Mutations in a minibinder against an anti-sigma factor antagonist

The target was an anti-sigma factor antagonist from the Terrabacteria group.

Target sequence: MAPISVTLARRDPPAAVVALVGEHDAYSSERLENELTVLLEEGLRIVVDLRDATFIDSTTLGVLLGARQRAEQAGLGFALVLPKDEYAQVHQILELTQLGRAFASFSSLDDGLRAARAGQAARRPSKAA

Starting binder sequence: MKKEVSVEFEINGIKITIILDEDGNVIIKLQKGKKVKEYKFRIPKRYLRPPRVSYGLKQLALPFLFQGKEYYEIIIKALEELERKFKQ

Folding the sequences together gives this model.
């Protein structure tokens, strides 16, 4: 019901794209957490692709936050790729919870991969200083 | 006959209104002074049917647990009232 697909991007440094499709909640969050844990233990940078996620809940957000924290602690990158539609549920819930600023987020997979490979795990300030 | 229910509560001077309809459309309004922010989304319809109503609605409260246990409890009680209204 809630597909999670993992695609390996074997360029140096290696990354994984974890795509969430459809509706994700507590019933899928344990599987998501397990997938992210395995990838981080293998030393992969993480891009979570949310462009086709129609619903995520706070349980799913908690898993993503925990994985971001672990990626940051390990010196690995962690990025989100969000739908371009700013009114998509994913955008609304990230703004409502004020958790959006905890993540480096992008509107394209290429930008997400570039950031994750660079070791970015948090949103950068708008000023380049 | 369109079913729509709401609950209103306050945390730290922010008035919060949650509106839910029978199609799973949710509107959350945050008001502090003259500023109003509004968030609109749909929850899965399966959350509106037993046994998932309480579980689905309580998912809206989990992000606030990280801001303090007392806020989480206030929101949970408000969502339980919303659920009670929805089941009537």
């Amino acid at each position: 019901m809630a597909p999670i697909s993992v695609t390996l991007a074997r360029r140096d440094p290696p990354a994984a794209v974890v795509a969430l499709v459809g509706e994700h909640d507590a019933y899928s969050s344990e599987r998501l957490e397990n997938e992210l844990t395995v990838l981080l233990e293998e030393g992969l940078r993480i891009v979570v692709d949310l462009r086709d996620a129609t619903f995520i809940d706070s349980t799913t957000l908690g898993v993503l936050l925990g994985a971001r924290q672990r990626a940051e602690q390990a010196g690995l990158g962690f990025a989100l790729v969000l739908p371009k539609d700013e009114y998509a549920q994913v955008h609304q819930i990230l703004e409502l919870t004020q958790l959006g600023r905890a993540f480096a987020s992008f509107s394209s997979l290429d930008d997400g991969l570039r950031a994750a490979r660079a070791g970015q795990a948090a949103r950068r300030p708008s000023k380049a200083a | 006959m369109k079913k729509e229910v709401s609950v209103e509560f306050e945390i730290n001077g922010i008035k919060i209104t949650i509106i839910l309809d029978e199609d799973g459309n949710v509107i959350i309004k945050l008001q502090k002074g003259k500023k109003v922010k509004e968030y609109k989304f749909r929850i899965p319809k399966r959350y509106l049917r037993p046994p998932r109503v309480s579980y689905g609605l309580k998912q809206l409260a989990l992000p606030f647990l990280f801001q303090g246990k007392e806020y989480y409890e206030i929101i949970i009680k408000a969502l339980e009232e919303l659920e009670r209204k929805f089941k009537q």

All structures and binding effects described here were predicted from computer models of the interface, and none was measured.

The first variant, E38T/R42M, left the modelled interaction about as strong as in the starting binder. Both positions lay on the binder's fourth strand, where E38 had grazed target Q92 and R42 had grazed target F55 and Q89. T38 made no steady contact and M42 only brushed F55, suggesting that neither original charge mattered much. The starting binder remained the baseline.

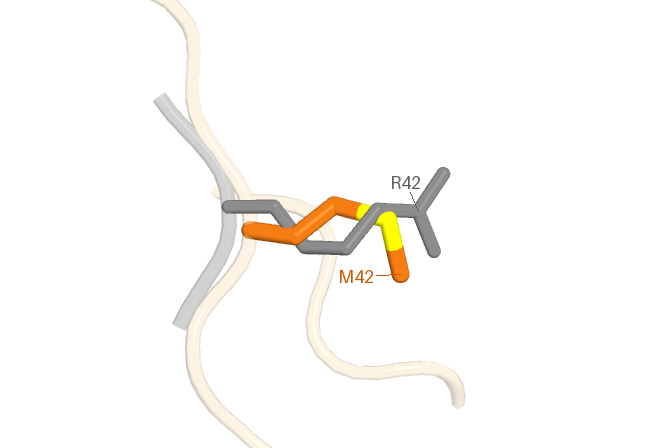
R42M, with the old side chain in gray and the new one in orange; target residues, blue in these close-ups, were too distant to be drawn here. Here and below, any dashes link polar atoms that lie close in one sampled model; the discussion ignores those that don't recur across predictions.

With E38D/K40Y, the modelled interaction was again essentially unchanged. D38 lost the marginal contact with target Q92. K40, on the same strand, had hydrogen-bonded to Q92 through its backbone, whereas Y40 merely skimmed that residue. The bond therefore appeared dispensable in this setting, and the baseline was retained.

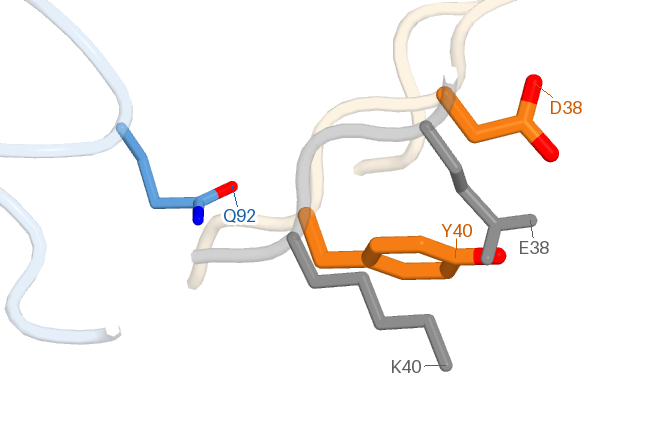
K40Y and E38D beside target Q92.

E38A/I43P/L62I made no appreciable difference to the modelled interaction. A38 stayed at the fringe of target Q92. Loop residue I43 had packed on target F55, and L62, in the first helix, on target S58; their replacements made only glancing contacts. Elsewhere, binder L60 and P63 gained hydrophobic packing while I28 and Y39 lost some, so the changes may have offset one another. None was kept.

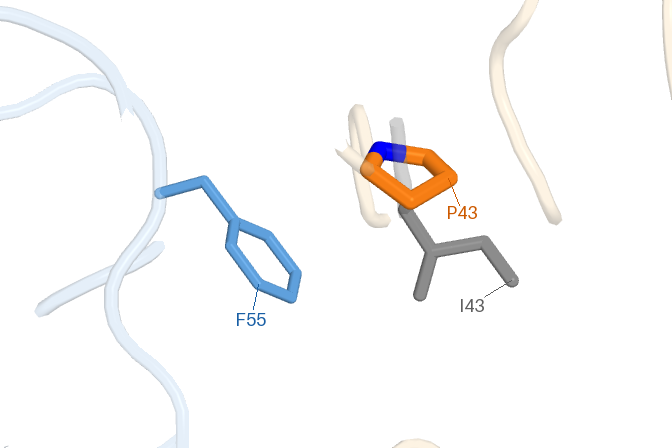
I43P beside target F55.

Y39H/F41H/L62V made the modelled interaction much weaker. On the fourth strand, Y39 had rested against target E95 and L96, and F41 against target Q89 and Q92. Smaller, more polar histidines might cover this helical surface poorly, and valine shortened the side chain facing target S58. No reliable bound arrangement emerged, so these explanations remained inferences, and the variant was dropped.

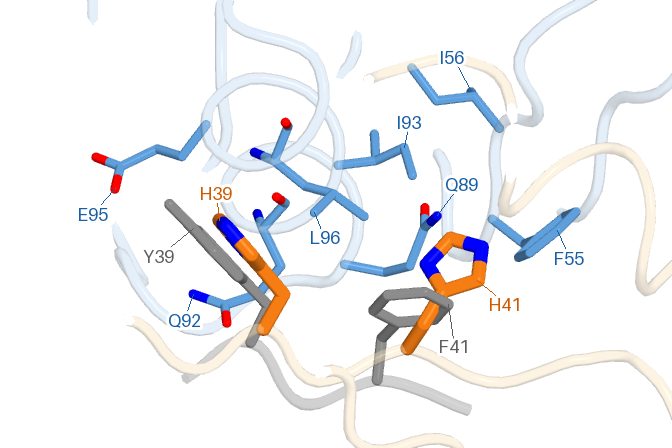
F41H and Y39H, laid onto the baseline pose, near target F55, Q89, Q92, I93, E95 and L96.

For Y39K/R46K, the modelled interaction weakened sharply, and the binder could not be placed with confidence. K39 put a flexible, charged chain where a ring had covered target L96. Loop residue R46 had formed salt bridges with target E23 and D25; lysine kept the charge but lacked the broad guanidinium group suited to spanning carboxylates. Either mutation could have been responsible, and both were discarded.

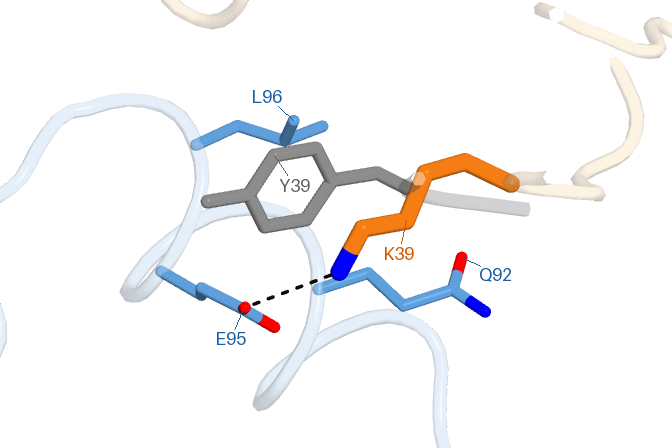
Y39K near target Q92, E95 and L96.

R46N/Q59R/P63S also gave a far weaker modelled interaction, with an uncertain binding position. N46 removed the charge that had paired with target E23 and D25. In the first helix, Q59 had packed on target D57 and P63 on target T97. Arginine may have been too bulky at the former site and serine too small and polar at the latter. The baseline stood.

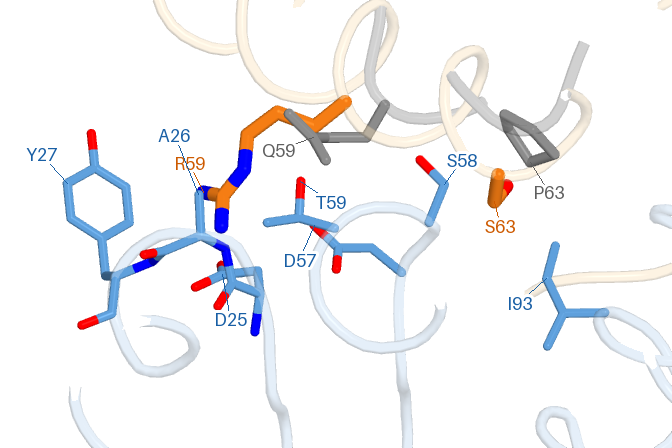
Q59R and P63S, laid onto the baseline pose, near target D25, Y27, D57, S58, T59 and I93.

Under Y39L/L62Q, the modelled interaction became weaker, though by less than in the preceding variant. L39 remained hydrophobic but lacked the flat ring that had lain against target E95 and L96, while Q62 placed a polar amide where leucine had met target S58. Without a dependable complex, the cause stayed unresolved, and neither mutation was adopted.

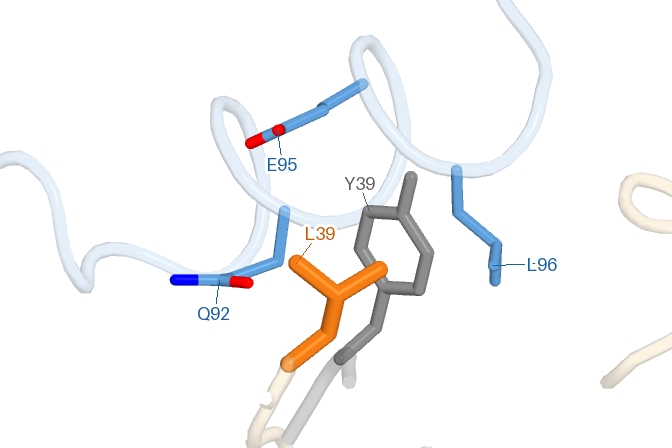
Y39L near target Q92, E95 and L96.

P44H/R52Y/Q59S weakened the modelled interaction greatly and yielded no convincing complex. P44 had packed against target E23 and F55, and its rigid ring may have shaped the loop carrying binder R46 and Y47. In the first helix, R52 had only grazed target Y27, and Q59 had leaned on target D57. Loss of the proline was a plausible but unisolated cause, and the variant was set aside.

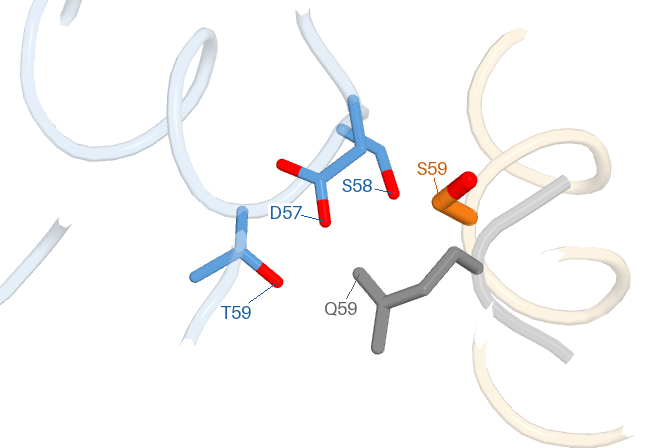
Q59S, laid onto the baseline pose, near target D57, S58 and T59.

With E4K/R52G/P63L, the modelled interaction became stronger. Position 4, on the first strand, stayed clear of the target, and G52 gave up a faint contact with target Y27. Whereas P63 had packed on target T97, L63 also reached S58 and I93. Binder F41 gained contact with I93, and binder F66 with T97. Leucine probably filled this site better and suited the helix more than proline, although its effect was not tested alone. All three mutations entered the baseline.

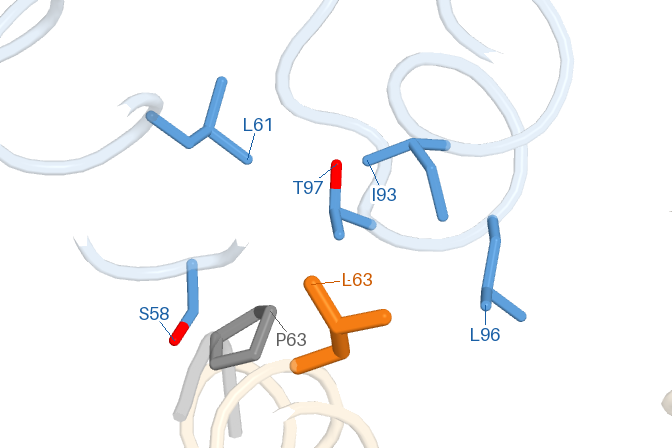
P63L among target S58, L61, I93, L96 and T97.

P44G/Y47H left the modelled interaction much weaker than in this new baseline, with no well-defined placement. Glycine removed the ring that had packed on target E23 and F55 and probably loosened the loop. Histidine replaced a tyrosine that had hydrogen-bonded to target D25 and packed on F55. The two effects could not be separated here, and the pair was rejected.

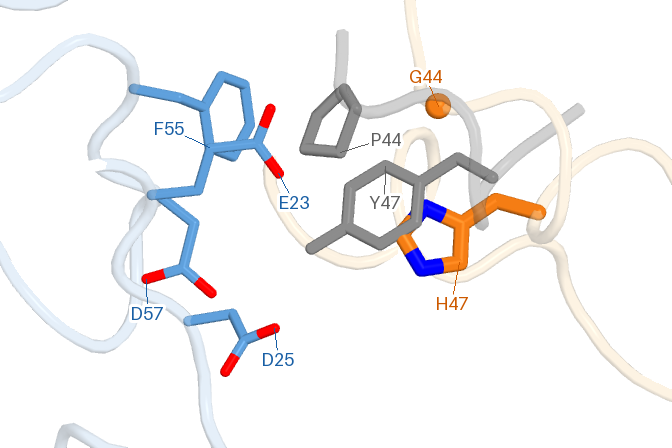
Y47H and P44G near target E23, D25, F55 and D57.

Y39I/F66M produced a large drop in the strength of the modelled interaction. I39 put a branched aliphatic group in place of the ring facing target L96. F66, in the first helix, had covered a largely hydrophobic patch formed by target L65, T97 and L99, which a slimmer, flexible methionine might fill less well. The variant's contacts could not be established, and the baseline was unchanged.

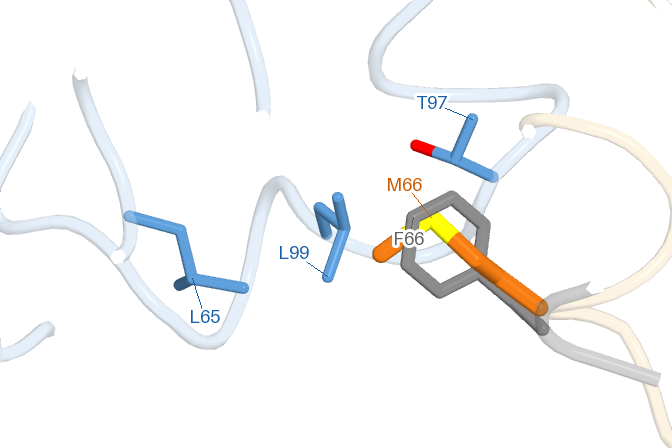
F66M near target L65, T97 and L99.

F41W/Y47H strengthened the modelled interaction. F41 had packed on target Q89 and I93, and the larger indole of W41 extended this to F55, Q92 and L96. H47 preserved the hydrogen bond to target D25 and the packing on F55, and also packed on D25. Binder Q59 gained hydrogen bonds to target T59. The tolerance of H47 here pointed to P44G as the likelier cause of the earlier loss, unless W41 was compensating. Both mutations were carried forward.

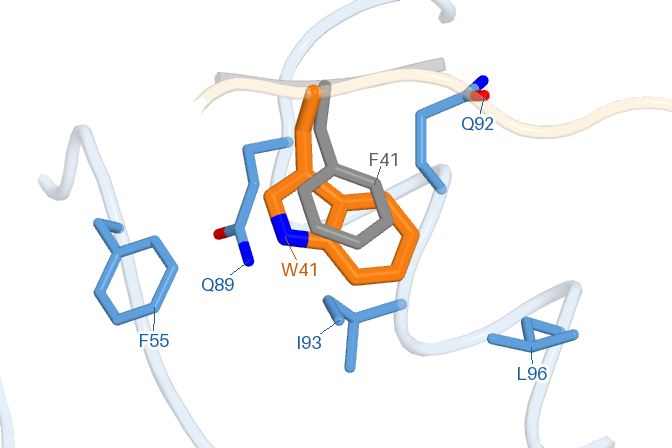
F41W among target F55, Q89, Q92, I93 and L96.

With K40D/R46Y/Q59H, the modelled interaction became far weaker and the binding position uncertain. Y46 could not form salt bridges with target E23 and D25. Q59 had by then been hydrogen-bonding to target S58 and T59, in a geometry that a rigid imidazole might not reproduce. D40 reversed the charge at a position that had bonded to target Q92 through its backbone. The variant was not retained.

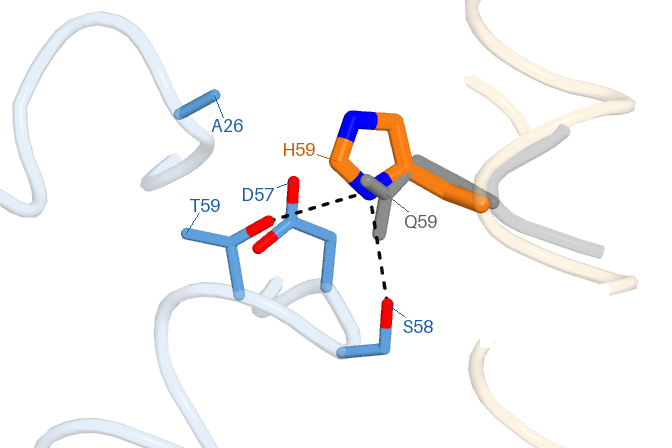
Q59H near target A26, D57, S58 and T59.

The modelled interaction grew stronger with E10Y/I43M/Q67L. Position 10, on the first strand, had no steady target contact before or after. In the loop, M43 packed on target F55, which I43 had only brushed in the baseline. In the first helix, L67 exchanged the glutamine's hydrogen bond to the backbone of target L96 for packing on T97 and Q98. Added nonpolar contact at either site may have helped, and the variant became the baseline.

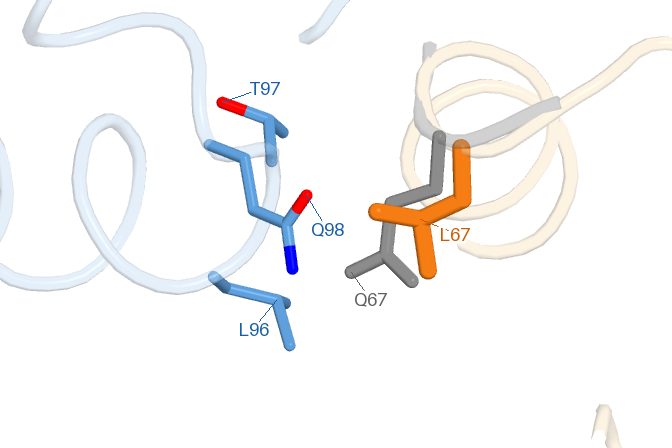
Q67L beside target L96, T97 and Q98.

I28V/Q59S made the modelled interaction stronger. V28, on the third strand, packed on target L96 as isoleucine had. Q59 had packed on target D57 and hydrogen-bonded to S58 and T59; S59 kept bonding to S58, lost T59 and gained a hydrogen bond to D57. A short hydroxyl side chain seemed to suit this polar site, suggesting that the earlier loss with Q59S arose from its companion mutations or the different background. Both mutations joined the baseline.

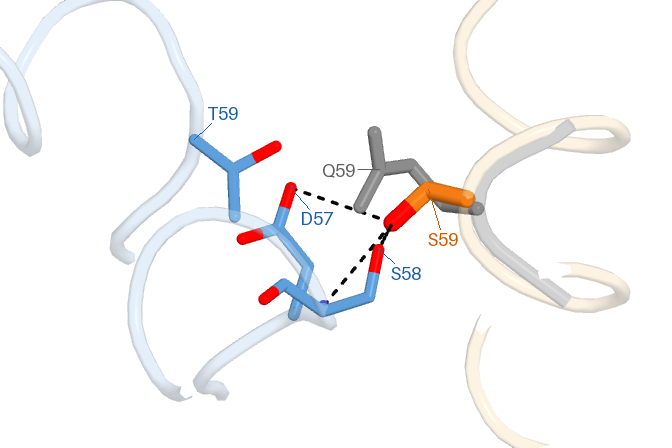
Q59S beside target D57, S58 and T59.

L62G/I74K/F86V weakened the modelled interaction severely, leaving no trustworthy complex. Target contacts offered little explanation: L62 had only skimmed target S58, and I74 and F86, in the second helix, made no steady contact. A glycine within a helix and the loss of hydrophobic bulk may instead have disturbed the binder's own fold. The mutations were discarded.

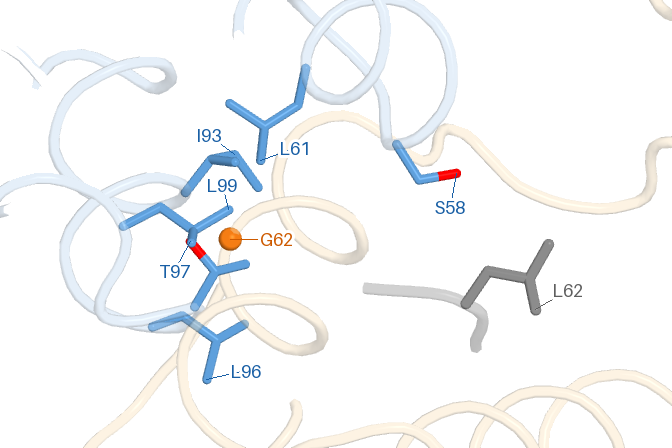
L62G, laid onto the baseline pose, near target S58, L61, I93, L96, T97 and L99.

After Y39W/K40L/P44R, the modelled interaction was much weaker, and the binder had no reliable placement. Y39 had packed on target Q92, E95 and L96, where tryptophan may have been too large. L40 could in principle have kept the backbone hydrogen bond to Q92, but R44 removed the proline lying against target E23 and F55. No single mutation could be blamed, and the baseline was kept.

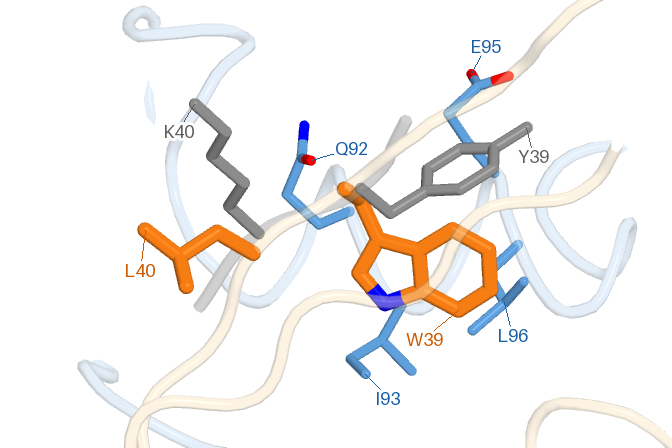
Y39W and K40L, laid onto the baseline pose, near target Q92, I93, E95 and L96.

The best design overall carried E4K/E10Y/I28V/F41W/I43M/Y47H/R52G/Q59S/P63L/Q67L. Its modelled interaction was far stronger than that of the starting binder, and its interface was predicted with confidence.

Final binder sequence: MKKKVSVEFYINGIKITIILDEDGNVIVKLQKGKKVKEYKWRMPKRHLRPPGVSYGLKSLALLFLFLGKEYYEIIIKALEELERKFKQ

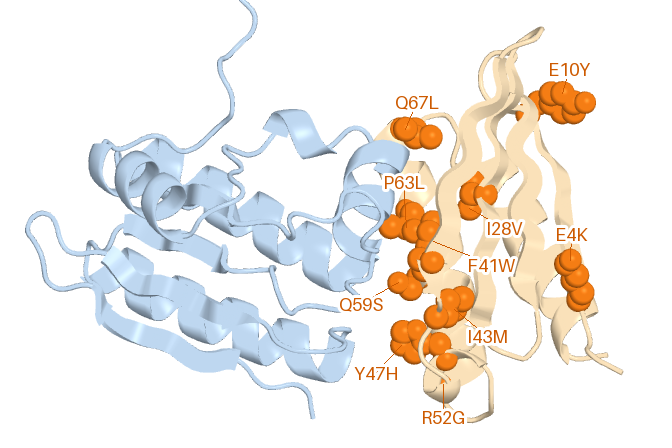
The final complex, with the target in pale blue, the binder in pale orange and side chains that differ from the start as orange spheres.

The predictions favored broad nonpolar coverage of the target surface around I93, L96 and T97. Binder W41 supplied a large aromatic group reaching from target F55 to L96, and Y39, V28, L30 and F64 also packed on L96. In the first helix, leucines at 63 and 67 met target T97, while the F66 ring covered a patch including target L61, L65 and L99. At the acidic target residues E23, D25 and D57, the predictions favored complementary charge and hydrogen bonding: arginine at binder position 46, histidine or tyrosine at 47, tyrosine at 55 and a small serine at 59, with P44 packed against target E23 and F55.

The predictions argued against replacing binder Y39, P44 or R46, since every variant that did so had a weaker modelled interaction. Arginine or histidine at 59, histidine at 41, methionine at 66, and valine, glutamine or glycine at 62 also appeared only in variants predicted to be weaker. Because mutations always came in combination, these preferences remained inferences. Binder positions 38 and 42 tolerated the changes tried, and the predicted gains accompanied fuller hydrophobic packing and short polar contacts that left the tyrosine at 39, the loop proline and the salt bridges in place.